# Side-chain swaps in a minibinder against a winged helix-turn-helix regulator

The target is a winged helix-turn-helix transcriptional regulator from Actinomycetes.

Target sequence: MSEVERSSQIEECRRIAASWTPVLHALANEERLLIALWLAGSECTVRELEQVTGLRQSLVSYHLQALRKAGLVSASPVGRSNQYRLAHAKLDQLATLIGNLEPETD

Starting binder sequence: QESFEELRDEFLELFRERAADLFEEIYETGDVDEDDFAERFFSRNDEEIDAAIEEMAEKEGLADDEEATDDKYDEYFDAIEEIIEELFEEFQNQ

Backbone model:
Amino acid sequence: MSEVERSSQIEECRRIAASWTPVLHALANEERLLIALWLAGSECTVRELEQVTGLRQSLVSYHLQALRKAGLVSASPVGRSNQYRLAHAKLDQLATLIGNLEPETD
Amino acid sequence: QESFEELRDEFLELFRERAADLFEEIYETGDVDEDDFAERFFSRNDEEIDAAIEEMAEKEGLADDEEATDDKYDEYFDAIEEIIEELFEEFQNQ
Repeated sequence: MSEVERSSQIEECRRIAASWTPVLHALANEERLLIALWLAGSECTVRELEQVTGLRQSLVSYHLQALRKAGLVSASPVGRSNQYRLAHAKLDQLATLIGNLEPETD
Repeated sequence: QESFEELRDEFLELFRERAADLFEEIYETGDVDEDDFAERFFSRNDEEIDAAIEEMAEKEGLADDEEATDDKYDEYFDAIEEIIEELFEEFQNQ
């Protein structure tokens, strides 16, 4: 491997780490991970998430905003409410990233 | 009659003491970023934040039985978040 190739490889690793650190940080909270796990099974409004988590509306909203800023959830209107769902494309990319950390076993 | 801006000023002063206490507590741990500060603040003061948002809605006349939409709630929530960010920046610059 040439010095140019090694420098390019390190720069790519730094870019990947920088782009994914905020995403991992958003999931590194017990309540946010609980919300994400629940949304994996069903789309929810904030009121439904209040019932599931036992958290007050402002704290649920705070966590949803943190997940949304990380690209992990999206919302769409249903009547007077917003319904939240996992951003599965982002999660698929995360799963691929994590899987690539494990070397080939053969 | 209080204006919406006057109500925001009241919340800034209401939350200042709580935010200062939190900032002082976590300052001992070194480099605390804004996200960690906000997360802790919202976790500890959720009751007071809910009350502030309800007061904003009432001031704008959205205490009608049907019209506190999620979008209006998010607008009031964003106003509170901006206050907390402002306080964090103020303390960080001391």

All structures and binding outcomes described here are computed predictions, not measurements.

## Binder helices 2 and 3 along target Arg56 to Asn82

The first mutant is T69D/Y73V. In its parent, the starting design, Thr69 rests against target Arg80, while Tyr73 contacts target Gln57 and hydrogen-bonds to the backbone of target Ser58. The pair weakens predicted binding. No reliable pose emerges, and neither swap can be blamed alone.

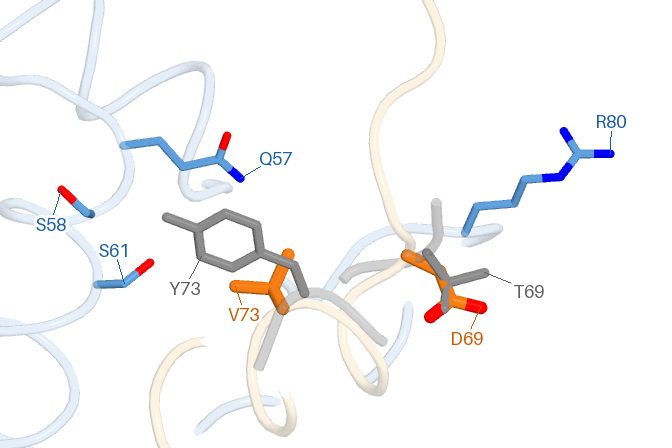
T69D/Y73V overlaid on the parent's pose near target Gln57, Ser58 and Arg80, with old side chains gray, new ones orange and target residues blue. Throughout, dashed lines are the polar contacts of just the one model drawn; the discussion ignores those that don't recur across predictions.

D70N alters an aspartate that lies along target Arg80, Ser81 and Asn82. The prediction places it below the parent, with its docking uncertain. Asparagine is nearly the same shape as aspartate, so the negative charge probably matters.

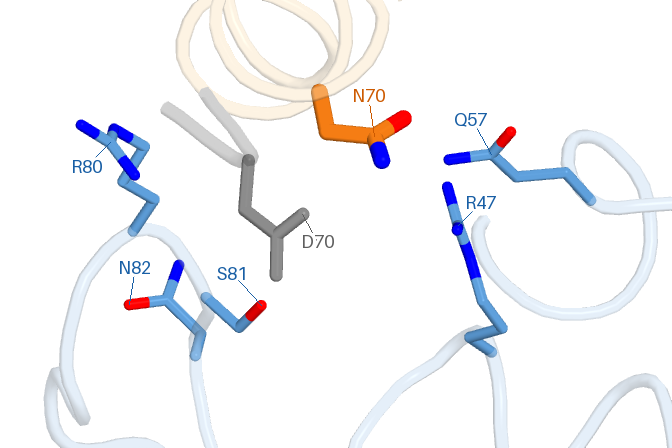
D70N overlaid on the parent's pose beside target Arg47, Arg80 and Asn82.

E47K reverses the charge of a glutamate salt-bridged to target Arg56. The mutant is computed to bind better and becomes the parent. Lys47 still leans on that arginine but loses the salt bridge, so the contacts do not explain the gain.

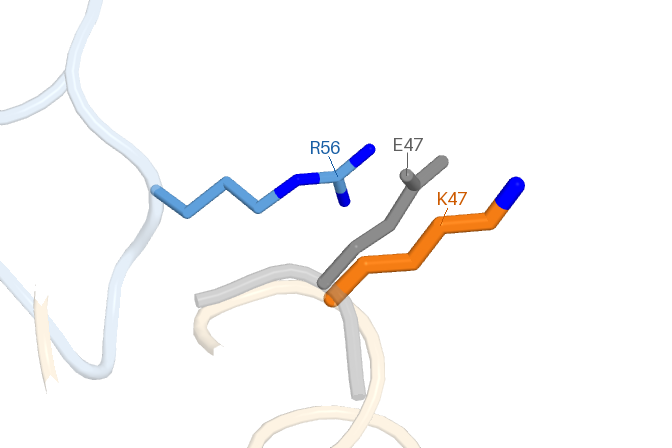
E47K beside target Arg56.

A68S/D70R/D71E changes Ala68, which grazes target Arg80, and two aspartates that hydrogen-bond to target Asn82. The mutant is predicted to bind more weakly. Arg70 reaches target Pro77 and Gly79, while Ser68 and Glu71 make no lasting contact. The binder shifts, and its Asp35 replaces Glu39 at target Asn29, Arg32 and Tyr62. Charge reversal at position 70 is a plausible cause.

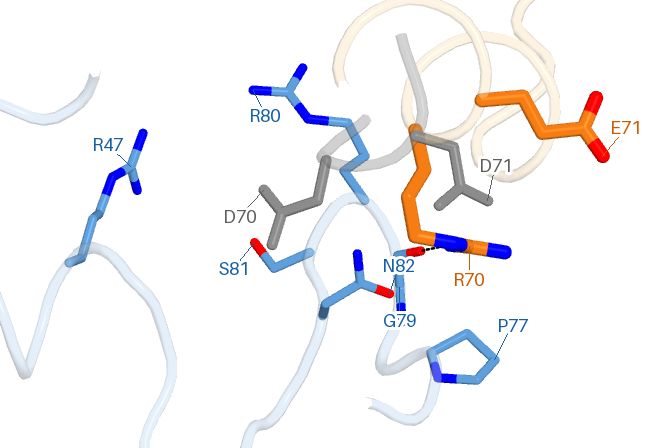
D70R/D71E with target Pro77, Gly79, Arg80 and Asn82.

E39R/D74H/F77M spans both helices. Binder Glu39 bonds to target Asn29, Arg32 and Tyr62, Asp74 bonds to target Asn82, and Phe77 covers target Ser58, Ser61, Tyr62 and Gln65. The predicted result is a large loss, with no dependable pose. Repulsion between Arg39 and target Arg32 may contribute, as may the missing phenyl ring.

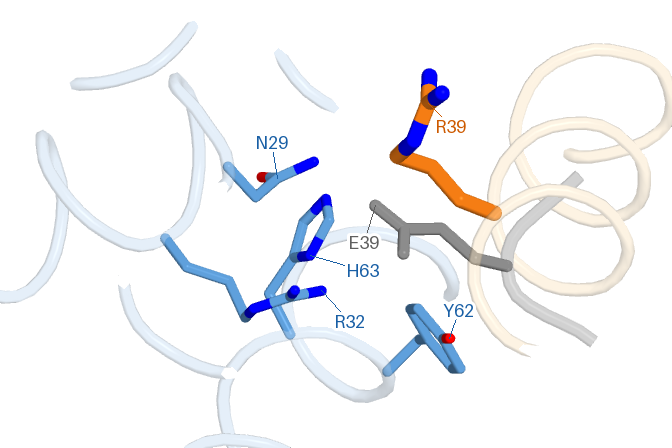
E39R with target Asn29, Arg32 and Tyr62.

I49M replaces a branched side chain resting on target Ser58. It weakens modelled binding. Met49 only brushes the serine, and binder Glu39 loses its hold on target Arg32 and Tyr62, although Glu66 gains bonds to target Arg80 and Ser81. The longer side chain may seat the helix differently.

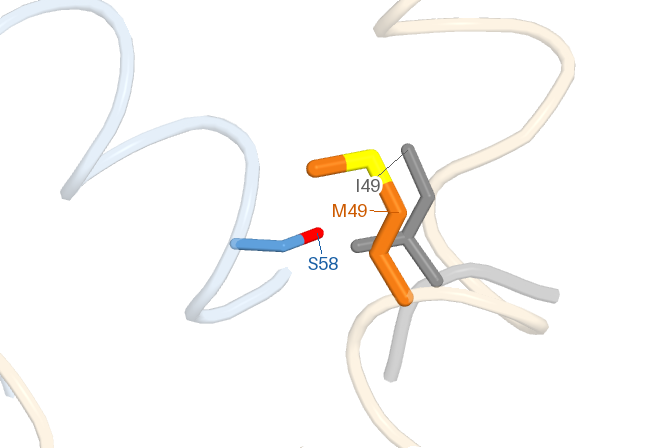
I49M beside target Ser58.

F42M/K47S/E81D alters Phe42, which lies against target Tyr62, Lys47 beside target Arg56, and Glu81 at the fringe of target Tyr62 and Gln65. Modelling puts the mutant far below the parent and finds no convincing placement. Lost ring-to-ring packing is one possible reason.

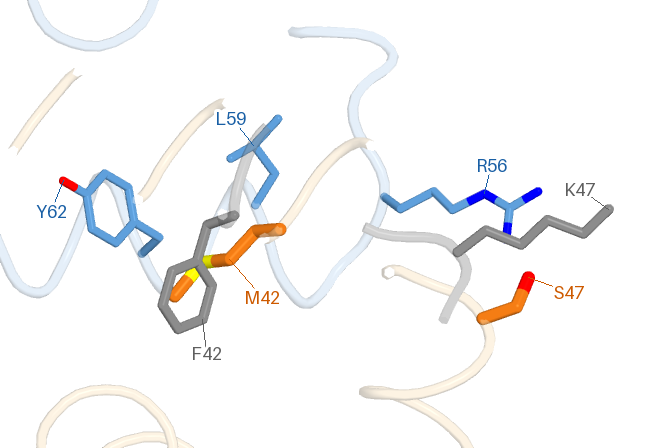
F42M/K47S with target Arg56, Leu59 and Tyr62.

## Binder aspartates near target Asn82 and Arg56

D70S/D74T substitutes small hydroxyl side chains for two aspartates bonded to target Asn82. Predicted binding is far worse than the parent's, and the pose is unresolved. As with D70N, lost negative charge near the target's arginine-bearing loop may be responsible.

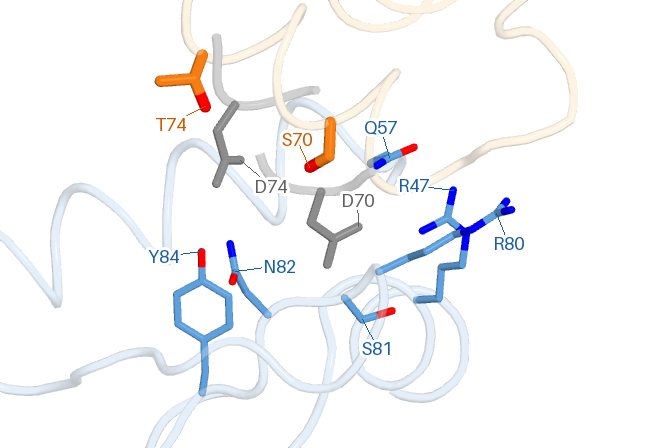
D70S/D74T overlaid on the parent's pose near target Arg80, Asn82 and Tyr84.

D71T removes another aspartate that hydrogen-bonds to target Asn82. This swap alone is predicted to weaken binding greatly, leaving no trustworthy pose. The cause could be the lost carboxylate or threonine's poor fit in a helix.

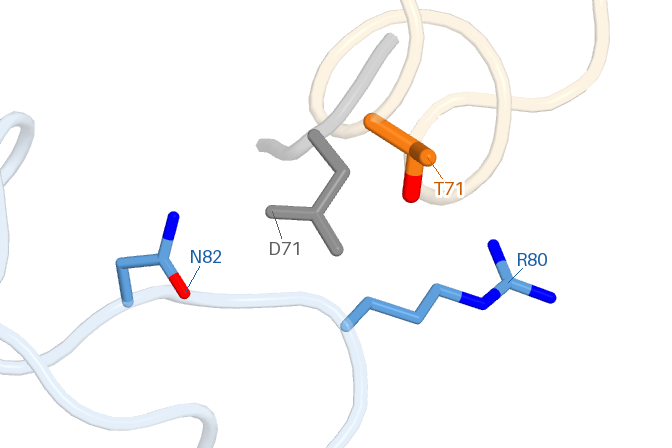
D71T overlaid on the parent's pose beside target Arg80 and Asn82.

D46L/Y73Q/D74T changes Asp46, which salt-bridges target Arg56, Tyr73 at target Gln57 and Ser58, and Asp74 at target Asn82. The computed verdict is a large loss, and the binder cannot be placed with confidence. Removing two acids from a basic interface is a likely factor, though no swap is isolated.

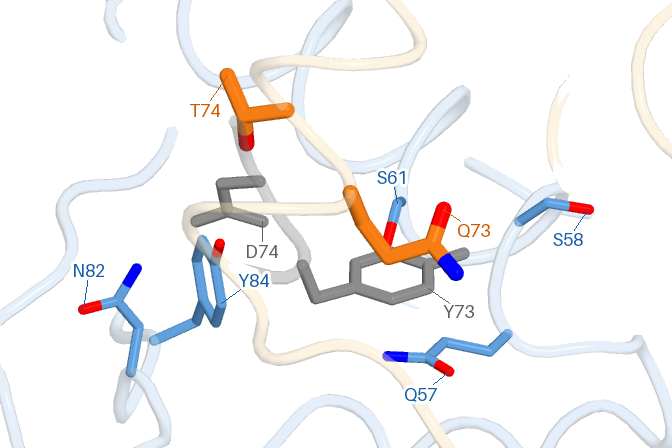
Y73Q/D74T with target Gln57, Ser58 and Asn82.

## Target Arg32, the Arg80 loop and the Gln57 helix

E39D/E67A/D70E shortens the acid facing target Arg32, trims a glutamate that skims target Arg80, and lengthens the acid at target Asn82. Together they strengthen predicted binding, and all are carried forward. Asp39 keeps the salt bridge and bonds to target Asn29 and Tyr62. Glu70 reaches target Val46, Asn82 and Tyr84, while the backbones of binder Glu66 and Ala67 pair with that of target Arg80. Binder Asp71 loses its bond to target Asn82. Keeping the charges at 39 and 70 while adjusting their reach may improve the fit.

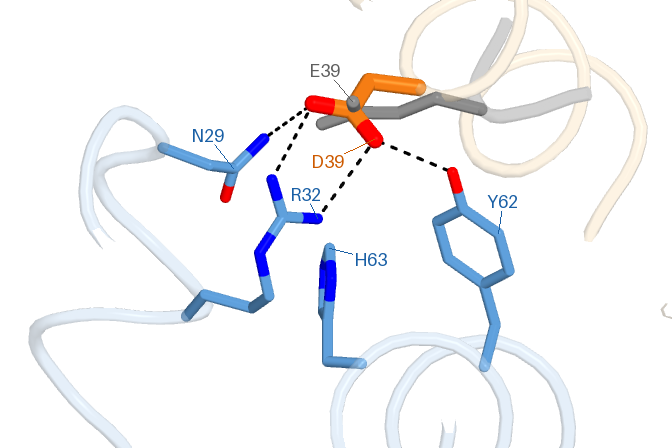
E39D with target Asn29, Arg32 and Tyr62.

K47Y/A67Y/Y73N replaces Lys47 beside target Arg56, Ala67 at target Arg80, and Tyr73, now lying across target Gln57, Ser58 and Ser61. The mutant falls below the parent in the prediction. Tyr67 keeps the backbone bond and adds packing, but Tyr47 and Asn73 scarcely reach the target, and binder helix 2 loses contacts with target Ser58. Asparagine may be too short for position 73.

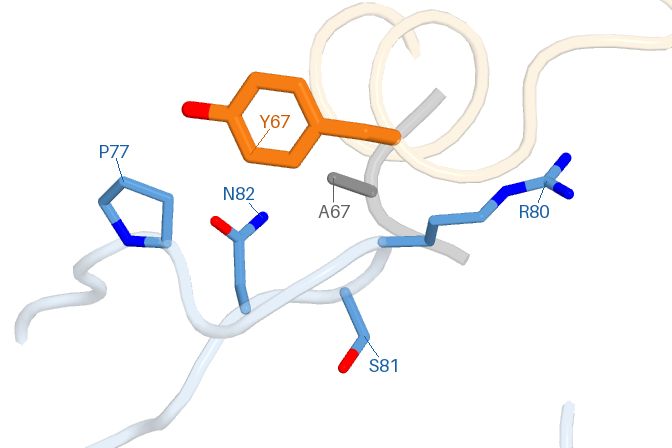
A67Y with target Pro77, Arg80 and Ser81.

I49L/Y73Q/F91G changes Ile49 on target Ser58, the same Tyr73, and Phe91, which has no stable target contact. The mutant is modelled as the better binder and becomes the parent. Gln73 hydrogen-bonds to target Gln57 and Ser61, whereas Leu49 only grazes target Ser58 and Gly91 stays clear. The new bonds plausibly help, which suggests that the earlier loss involving Y73Q reflects its companion swaps or its different parent.

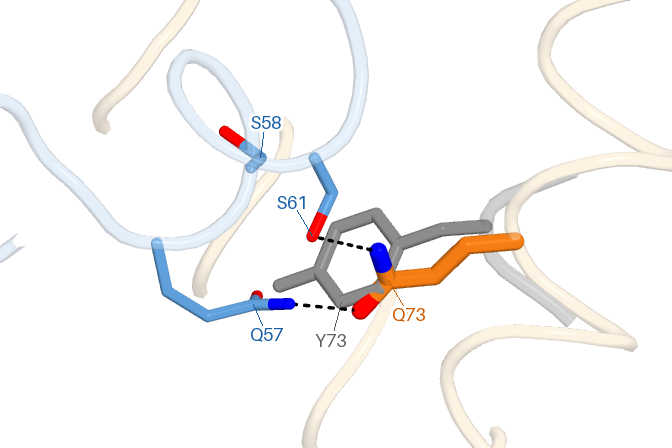
Y73Q with target Gln57, Ser58 and Ser61.

E66Q neutralizes a glutamate that salt-bridges target Arg47 and bonds to target Arg80 and Ser81. It leaves predicted binding about unchanged and is not retained. Gln66 keeps only the backbone bond to target Arg80, so the salt bridge appears dispensable.

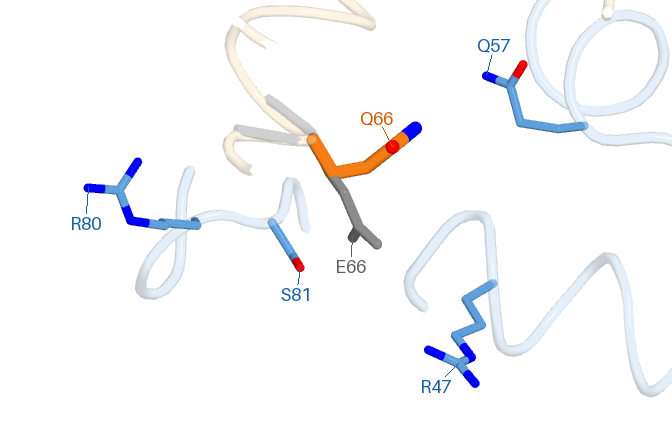
E66Q with target Arg47, Arg80 and Ser81.

L49E/E66R puts an acid at the light contact with target Ser58 and reverses the charge facing target Arg47. The calculation ranks it far below the parent. Glu49 remains marginal, and Arg66 keeps its backbone bond and pairs with target Glu50. Binder Asp39, however, loses its salt bridge to target Arg32 and a hydrogen bond to target Tyr62. That distant disruption may outweigh the new ion pair.

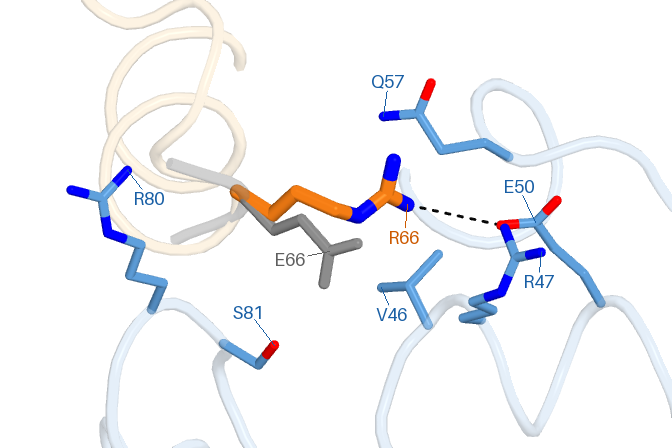
E66R with target Arg47, Glu50 and Arg80.

## The binder's periphery and the contact face of helix 3

E13A/T69Y alters two residues without persistent target contacts in the parent. The pair is predicted to strengthen binding and is kept. Ala13 stays off the target, and Tyr69 just brushes target Gln57. Elsewhere, binder Ser43 meets target Leu59, and Asp39 and Asp50 gain backbone bonds to target Tyr62 and Ser58, respectively. The swapped residues' own contacts explain little, so the benefit may be indirect.

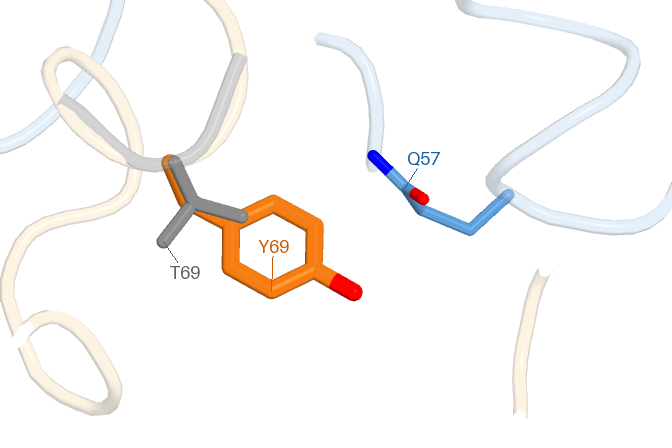
T69Y beside target Gln57.

A51E/Q94N changes a helix 2 residue and the binder's C-terminus, neither of which engages the target. The predicted effect is roughly neutral, and the parent stays. Neither new residue finds a partner. Binder Ser43 loses its contact with target Leu59, apparently at little cost.

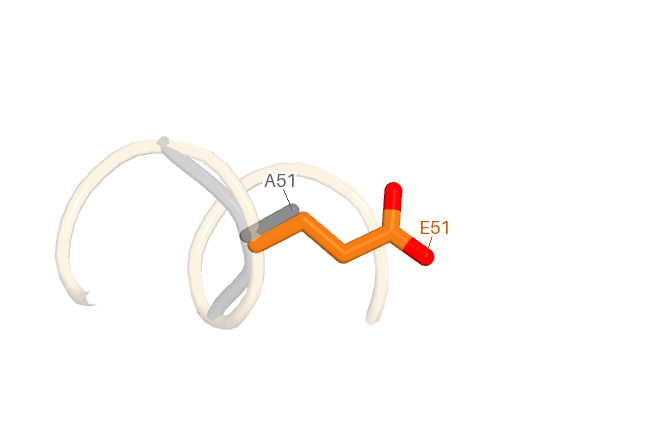
A51E, with no target residue near enough to be drawn.

E70T/Q73L replaces Glu70, bonded to target Asn82 and Tyr84, and Gln73, bonded to target Gln57, Ser58 and Ser61. It greatly weakens predicted binding. Thr70 holds only target Asn82, and Leu73 hardly meets target Ser61. The contacts gained by binder Asp39, Ser43 and Asp50 also disappear. Lost charge and hydrogen bonding probably both contribute.

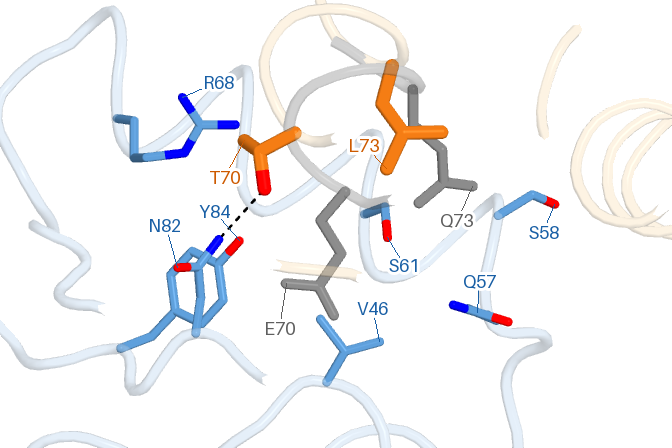
E70T/Q73L with target Gln57, Ser58, Ser61, Asn82 and Tyr84.

## The whole interface

The best design is the E13A/T69Y mutant, which carries E13A/E39D/E47K/I49L/E67A/T69Y/D70E/Y73Q/F91G relative to the start and is predicted to bind far better.

Final binder sequence: QESFEELRDEFLALFRERAADLFEEIYETGDVDEDDFADRFFSRNDKELDAAIEEMAEKEGLADDEAAYEDKQDEYFDAIEEIIEELFEEGQNQ

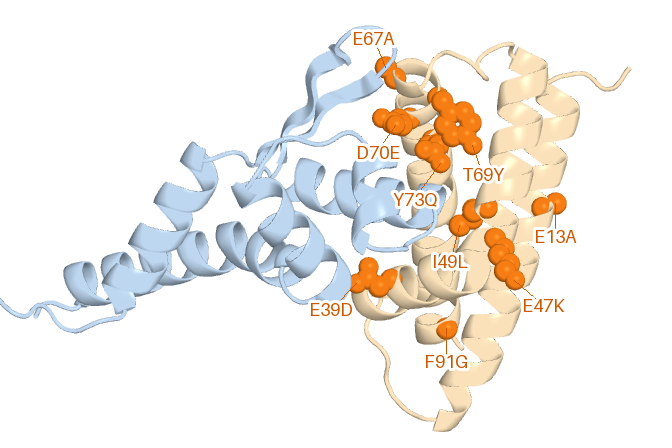
The final complex, with the target pale blue, the binder pale orange and side chains that differ from the start as orange spheres.

The predictions favor a largely acidic face on binder helices 2 and 3, matching the target's basic surface. On helix 2, Asp39 pairs with target Arg32, and Asp46 and Asp50 with target Arg56, although lysine is preferred to glutamate at position 47. On helix 3, position 70 favors an acid, with glutamate reaching target Asn82 and Tyr84. Binder Asp74 pairs with target Arg68, and Asp78 and Glu81 with target Lys69.

Among these charges, the favored design sets Phe42 and Phe77 against target Tyr62 and uses Gln73 to bond with target Gln57, Ser58 and Ser61, though support for these choices comes only from combined swaps. Binder positions 66 and 67 hold target Arg80 through their backbones and appear to allow some side-chain variety.

The single swaps argue against asparagine at 70, threonine at 71 and methionine at 49. Less directly, the predictions disfavor arginine at 39, 66 or 70, short or aliphatic residues at 73, and removal of either interface phenylalanine or the acids at 46 and 74.